Target, a DUF4154 domain-containing protein from Desulfoluna: MTYLKYILRTCRVVSCTALIFPVPLISGPKNTLAATLDEPTVKAAFVLNFARYTQWPEDRFETASAPCELTVFGGEGVEEAFQRIEGKPIGTRRLKVRFTHDTAALDGSHIIFFCNGTPPGELARALEVVKEDTTLTIGDEMPRFLGNGGLINMFKKNDRLRFEINVERALQVRLKFRSRLLRHAIIVGGP

Starting minibinder, 65 residues: MLTEAEKKFLELMRRGKQMEALQLIADVLEDKNSSPSSRKIAKKFLQLMLEYDFTPDDDDDDEWI

Structure prediction before any mutation:
Amino acid sequence: MTYLKYILRTCRVVSCTALIFPVPLISGPKNTLAATLDEPTVKAAFVLNFARYTQWPEDRFETASAPCELTVFGGEGVEEAFQRIEGKPIGTRRLKVRFTHDTAALDGSHIIFFCNGTPPGELARALEVVKEDTTLTIGDEMPRFLGNGGLINMFKKNDRLRFEINVERALQVRLKFRSRLLRHAIIVGGP
Amino acid sequence: MLTEAEKKFLELMRRGKQMEALQLIADVLEDKNSSPSSRKIAKKFLQLMLEYDFTPDDDDDDEWI
């Protein structure tokens, strides 16, 4: 990790041969919108990593090869970002991504990402529907998400994207996390 | 057309450092003081992270909690 950290922190010096007046080439056809596309894409990458560091009981899957199902709830304009994690490996399974605005469509999800901008009442109803499910619920900068029974909330502090986890609640719904994930988290809600 | 830096990034990712790398990328992109060059490289590394399939290496001190 030292090399990556060095590159990202001192990139102007280290990558001077690639020093061209920056045109954002990471995204395809919409260069002028790359800054606005970065945030949903970073969050999608975090969701993929949360999934890789989470263990569901085997009874949540019909077979060893059954997909891990991610439901992206709500939101506008996030489909391109989350489609980039479609089909990615999670252990022996592949991530399957779907999008909905309907709380009735949340059943059967292994992961639910609640997009920022979801109205608080709608969020509370959706969490109530899934509160007893063995489902990894992830909030996109949602006030009181963990207090409402959610498991992971992403938020910003001091210009950094951080995340908090209610490990005790996750255990109550039969989810486990890799210790590596917890080393990067703020632990909330229990002893 | 991968640079040497990009090849090294992908090798570190193959060694199971995805969360650490992602956090560094996110820090650069969220920091208002990051240079345009830093942001360009962070965006490229994010693209590479998502275009290639990575599996974490075994980590003897990593357990389920």

The site comprised the target's N-terminal segment, a helical face carrying V42, A45 and F46, and a basic stretch from K176 to H184. The binder's second and third helices lay against the helical face, and its acidic tail ran along the basic stretch. All structures and outcomes below were computed, and none was confirmed by experiment.

Round 1 introduced A5L and I65V, and predicted affinity was higher. Binder A5 had grazed target Y3, whereas leucine found no steady partner. At the binder's C-terminus, valine kept the backbone hydrogen bond to target F177 and the packing against S179 and L182. The pose shifted and binder D20's predecessor, E20, gained a hydrogen bond to target H184, but the mutated side chains offered no clear explanation. This design became the parent sequence.

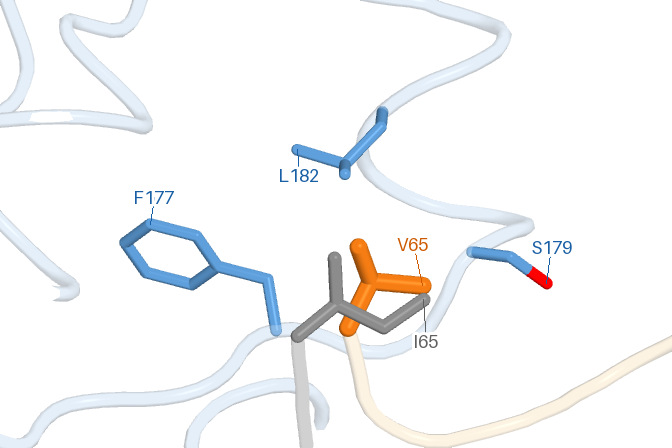
I65V beside target F177, S179 and L182, with the old side chain gray, the new one orange and target residues blue. In every panel, a dashed line is a polar contact in that particular model; the text counts only contacts that most of the models share.

In round 2, L50Y with D57G scored far below the parent sequence. Binder L50, in the third helix, had rested on target A45 and R84. Tyrosine added T41 and I85 and formed hydrogen bonds to the target backbone, while glycine gave up a marginal contact with target R180. The bulkier ring may have fitted poorly despite its extra contacts, although greater loop flexibility from glycine could also have contributed.

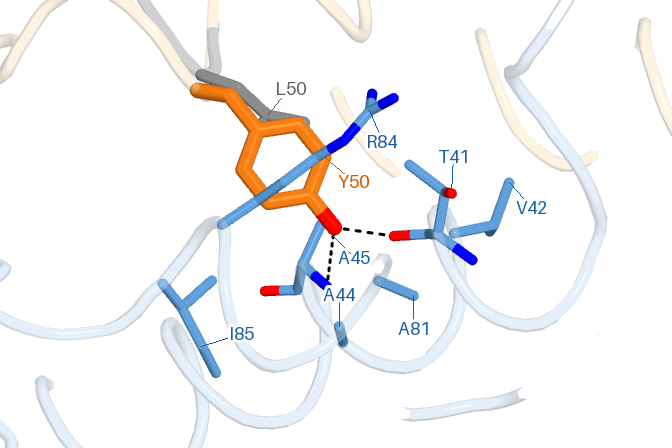
L50Y among target T41, A45, R84 and I85.

Round 3 paired K43S with F54T and came out behind in the prediction. Binder K43 had only brushed target A35, and serine gained a hydrogen bond to D38. In the binder's short strand, F54 had packed against target I7, whereas threonine merely skimmed T10, V14 and R52. The lost hydrophobic packing plausibly outweighed the new bond.

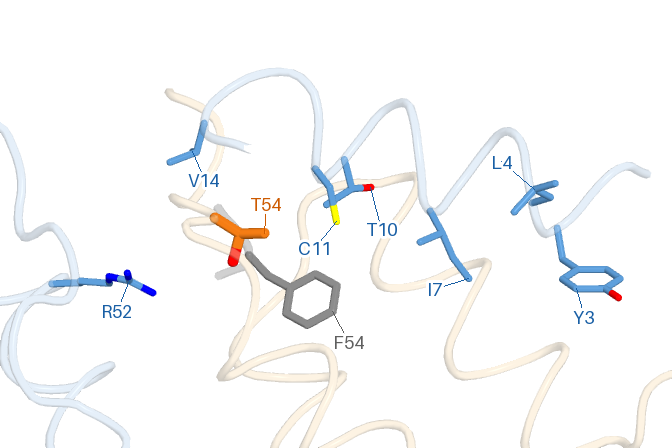
F54T near target I7, T10, V14 and R52.

E20D, E30F and K43R, in round 4, were together predicted to stabilize the complex. Binder E30, in the second helix, had formed a salt bridge with target K156 but sat near the like-charged E39. Phenylalanine removed that repulsion and spread across target E39, V42, K43, K156 and L161. Binder R43 reached target L33 and A35 and made a salt bridge with D38, while binder D20 kept the hydrogen bond to target H184. Individual contributions were unresolved, and all three mutations entered the parent sequence.

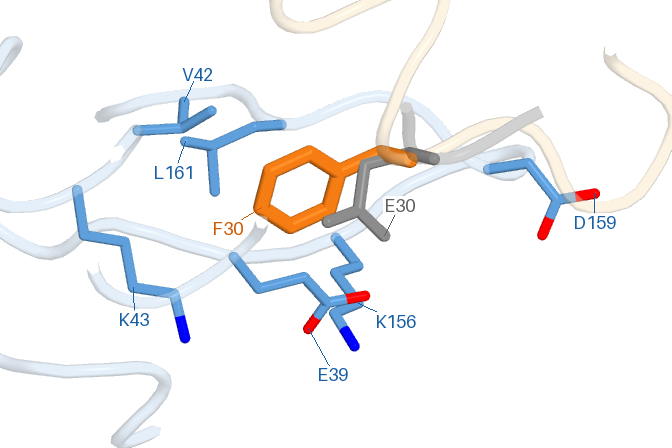
E30F among target E39, V42, K43, K156 and L161.

Predicted binding was essentially unchanged by D20N and L29V in round 5. Asparagine lost the hydrogen bond to target H184, while valine added target E39 and V42 to the D38 contact that leucine had made. Either both changes mattered little or they offset each other, and neither was kept.

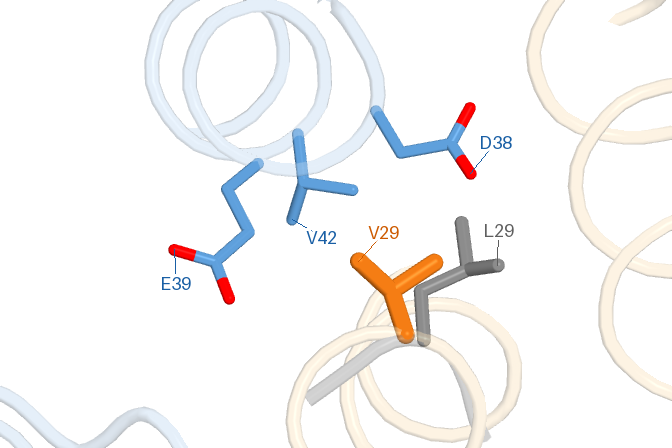
L29V beside target D38, E39 and V42.

Round 6 combined F30H, D31N and E63K and scored level with the parent sequence. Histidine retained only target K156 and L161 from the phenylalanine's contacts, while asparagine removed a like-charge approach to target D159. Binder position 63 bonded to target S179 through its backbone, which probably explained why a charge reversal was tolerated. The parent sequence was retained.

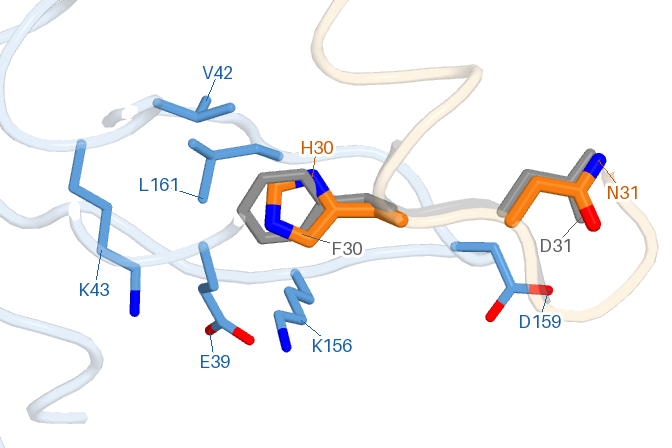
F30H and D31N near target V42, K156, D159 and L161.

With Q47E, L48I and Y52H in round 7, predicted affinity stayed about the same. Glutamate exchanged hydrogen bonds to the backbone of target N31 and L33 for a salt bridge with R84, and isoleucine preserved the packing against target Y3 and I7. Binder Y52 had touched target L4, L8, V13 and C16, of which histidine kept only L4. These mutations were not adopted.

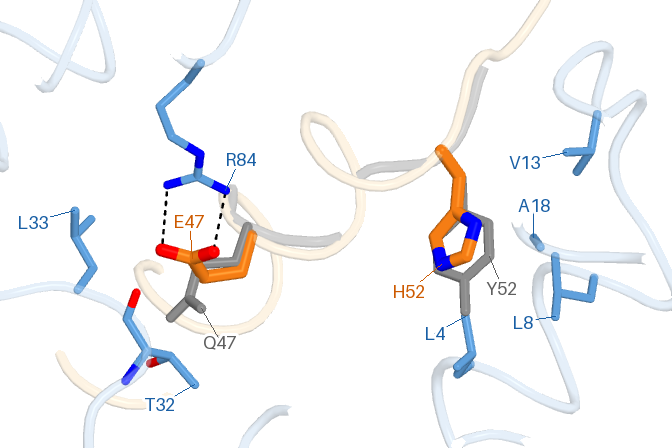
Y52H and Q47E with target L4, L8, V13, T32, L33 and R84.

Round 8 tested A26M and K44Q, and predicted binding was reduced. Binder A26, in the second helix, had sat against target F46. Methionine reached target V42 and L161 instead, and the neighboring binder F30 lost its contacts with target V42 and K43. Glutamine touched target Y3 as lysine had, so crowding at position 26 seemed the likelier cause.

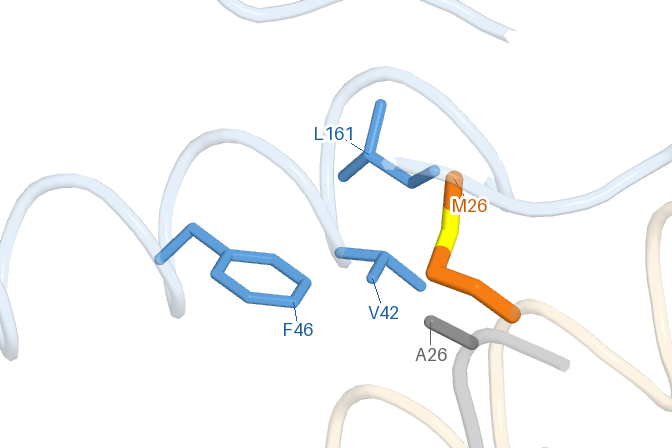
A26M beside target V42, F46 and L161.

A26V and V65L, in round 9, were predicted to destabilize the complex. Leucine reproduced the terminal valine's contacts. Valine at binder position 26 kept target F46 and added V42 and L161, but nearby binder L29 lost target D38 and binder F30 lost target K43. Together with round 8, this suggested little room beyond alanine, although position 26 was never changed alone.

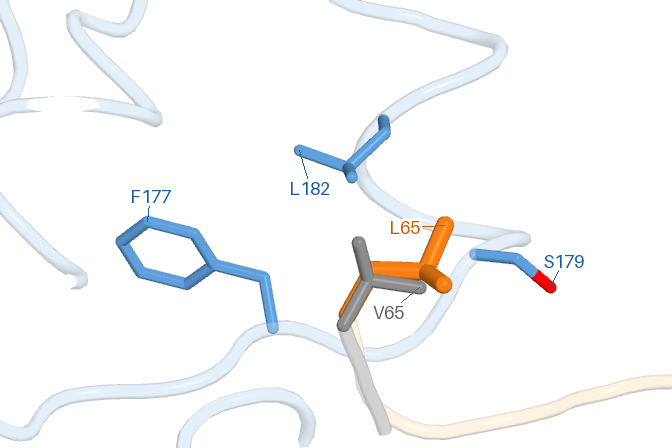
V65L beside target F177, S179 and L182.

Round 10 brought L10H, E63V and W64H, with no appreciable change in predicted binding. The pose shifted, and binder position 10 traded packing on target Y6 and I7 for a hydrogen bond to Y3. In the tail, valine preserved the backbone bonds to target S179. Histidine kept the tryptophan's contacts with target Q55, K176 and R178 but lost Y53, T54 and F177. The parent sequence stood.

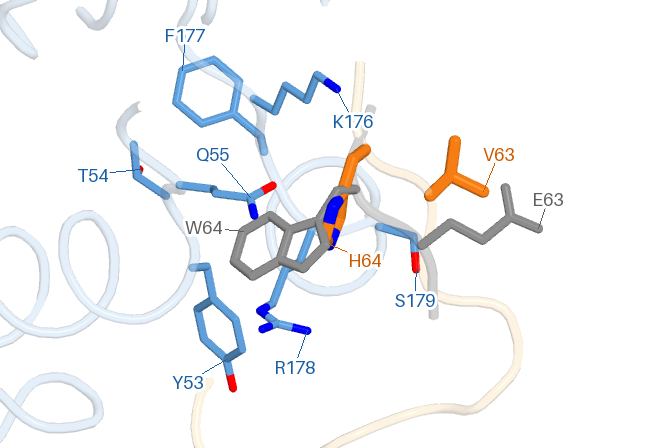
W64H and E63V along target Y53 to Q55 and K176 to S179.

K32H and D57Q came out even in the prediction in round 11 and were set aside. These binder loop residues had formed salt bridges with target D159 and R180, respectively. Each bridge gave way to a hydrogen bond with the same partner, suggesting that neither charge was essential.

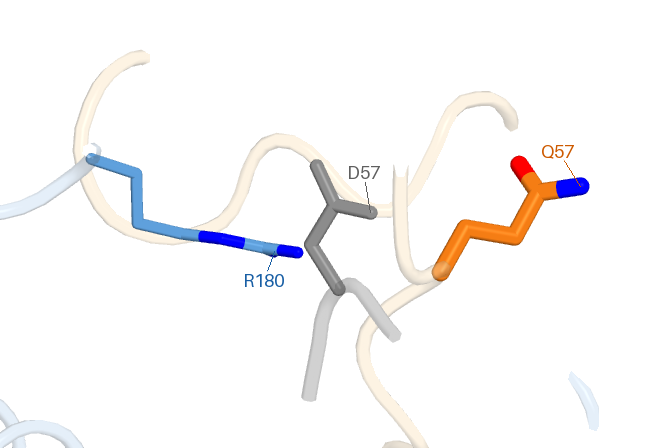
D57Q beside target R180.

In round 12, M19H with F30K left predicted affinity much as it was. Binder M19, in the second helix, had nestled among target F46, N49, Y53, F163 and H184, and histidine lost N49 and Y53. Lysine abandoned the phenylalanine's packing for a salt bridge with target D159, close to the like-charged K156. New contacts in a shifted pose, including a hydrogen bond from binder Q18 to target Y53, may have compensated. Neither mutation was kept.

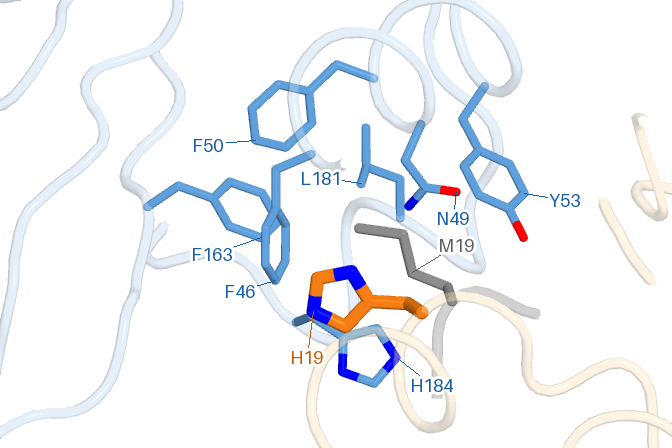
M19H among target F46, N49, Y53, F163 and H184.

D20Y and D57Y, in round 13, scored on a par with the parent sequence, which was retained. Binder position 20 replaced its hydrogen bond to target H184 with packing, and position 57 replaced its salt bridge to target R180 with a backbone hydrogen bond. Both sites therefore appeared able to accommodate an uncharged ring.

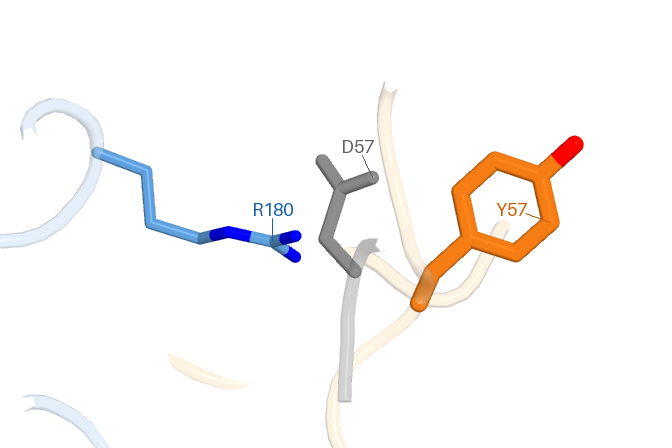
D57Y beside target R180.

Round 14 joined M19F to Y52I, and predicted binding held steady. Phenylalanine kept the methionine's partners and added target F50 and L181, as suited a largely aromatic pocket. Isoleucine retained target L4, V13 and C16 but lost L8 and the backbone bond to K88. A gain and a loss may have cancelled, and the pair was not carried forward.

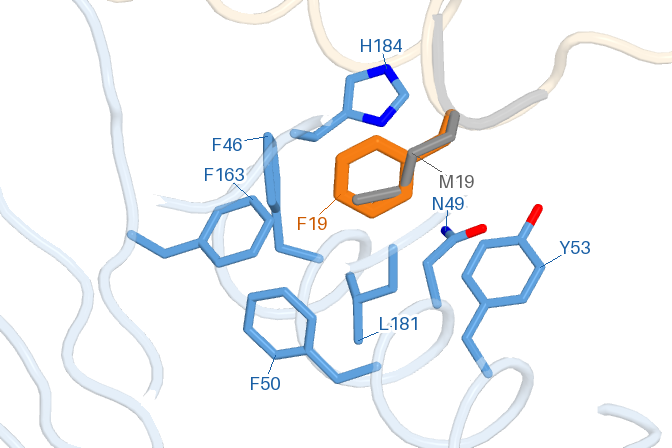
M19F among target F46, F50, Y53, F163, L181 and H184.

In round 15, D58E and D59E made no real difference to predicted affinity and were not kept. Both binder aspartates had only grazed target R180. E58 did likewise, while E59 reached target R183 with a salt bridge, perhaps too exposed to water to contribute much.

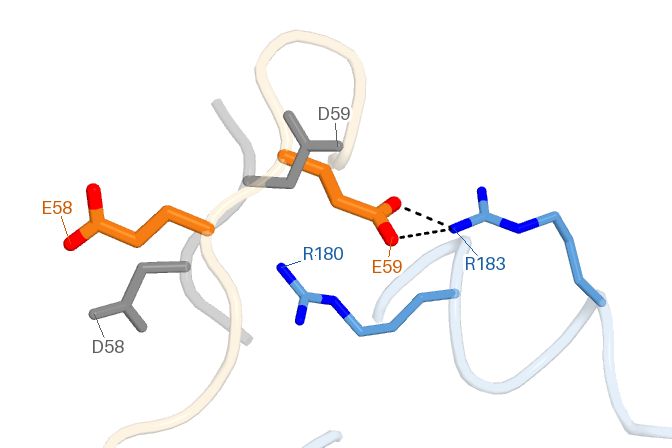
D59E and D58E near target R180 and R183.

The best design was that of round 4, carrying A5L, E20D, E30F, K43R and I65V. It had a confidently modelled interface and higher predicted affinity than the start.

Final sequence: MLTELEKKFLELMRRGKQMDALQLIADVLFDKNSSPSSRKIARKFLQLMLEYDFTPDDDDDDEWV

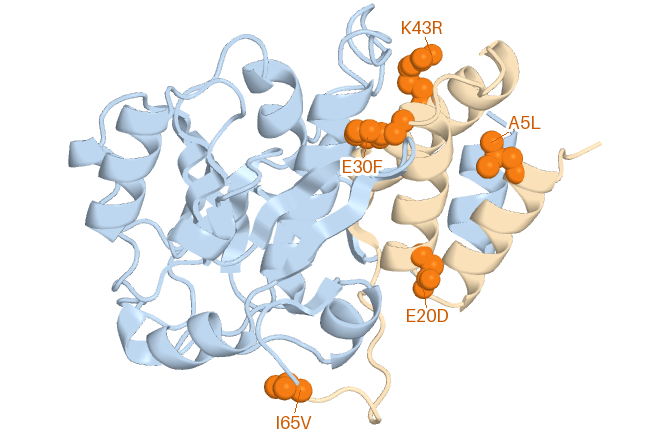
The final complex, with the target pale blue, the binder pale orange and side chains that differ from the start as orange spheres.

Overall, the predictions favored close, mostly nonpolar packing on the target's helical face, carried by binder M19, L22, A26, L46 and L50. The preferred designs had alanine at binder position 26, leucine at 50, phenylalanine at 54 against target I7, and arginine at 43 beside target D38, though none of these was isolated. Binder position 19 accepted methionine, phenylalanine or histidine, and position 30 accepted phenylalanine, histidine or lysine, none of which placed an acid beside target E39. Binder positions 62 to 65 held target F177 to R180 largely through backbone hydrogen bonds, with side chains at 63 and 64 open to change. The predictions argued against combinations that enlarged position 26, placed tyrosine at 50 with glycine at 57, or shrank F54, and new peripheral salt bridges brought no evident gain.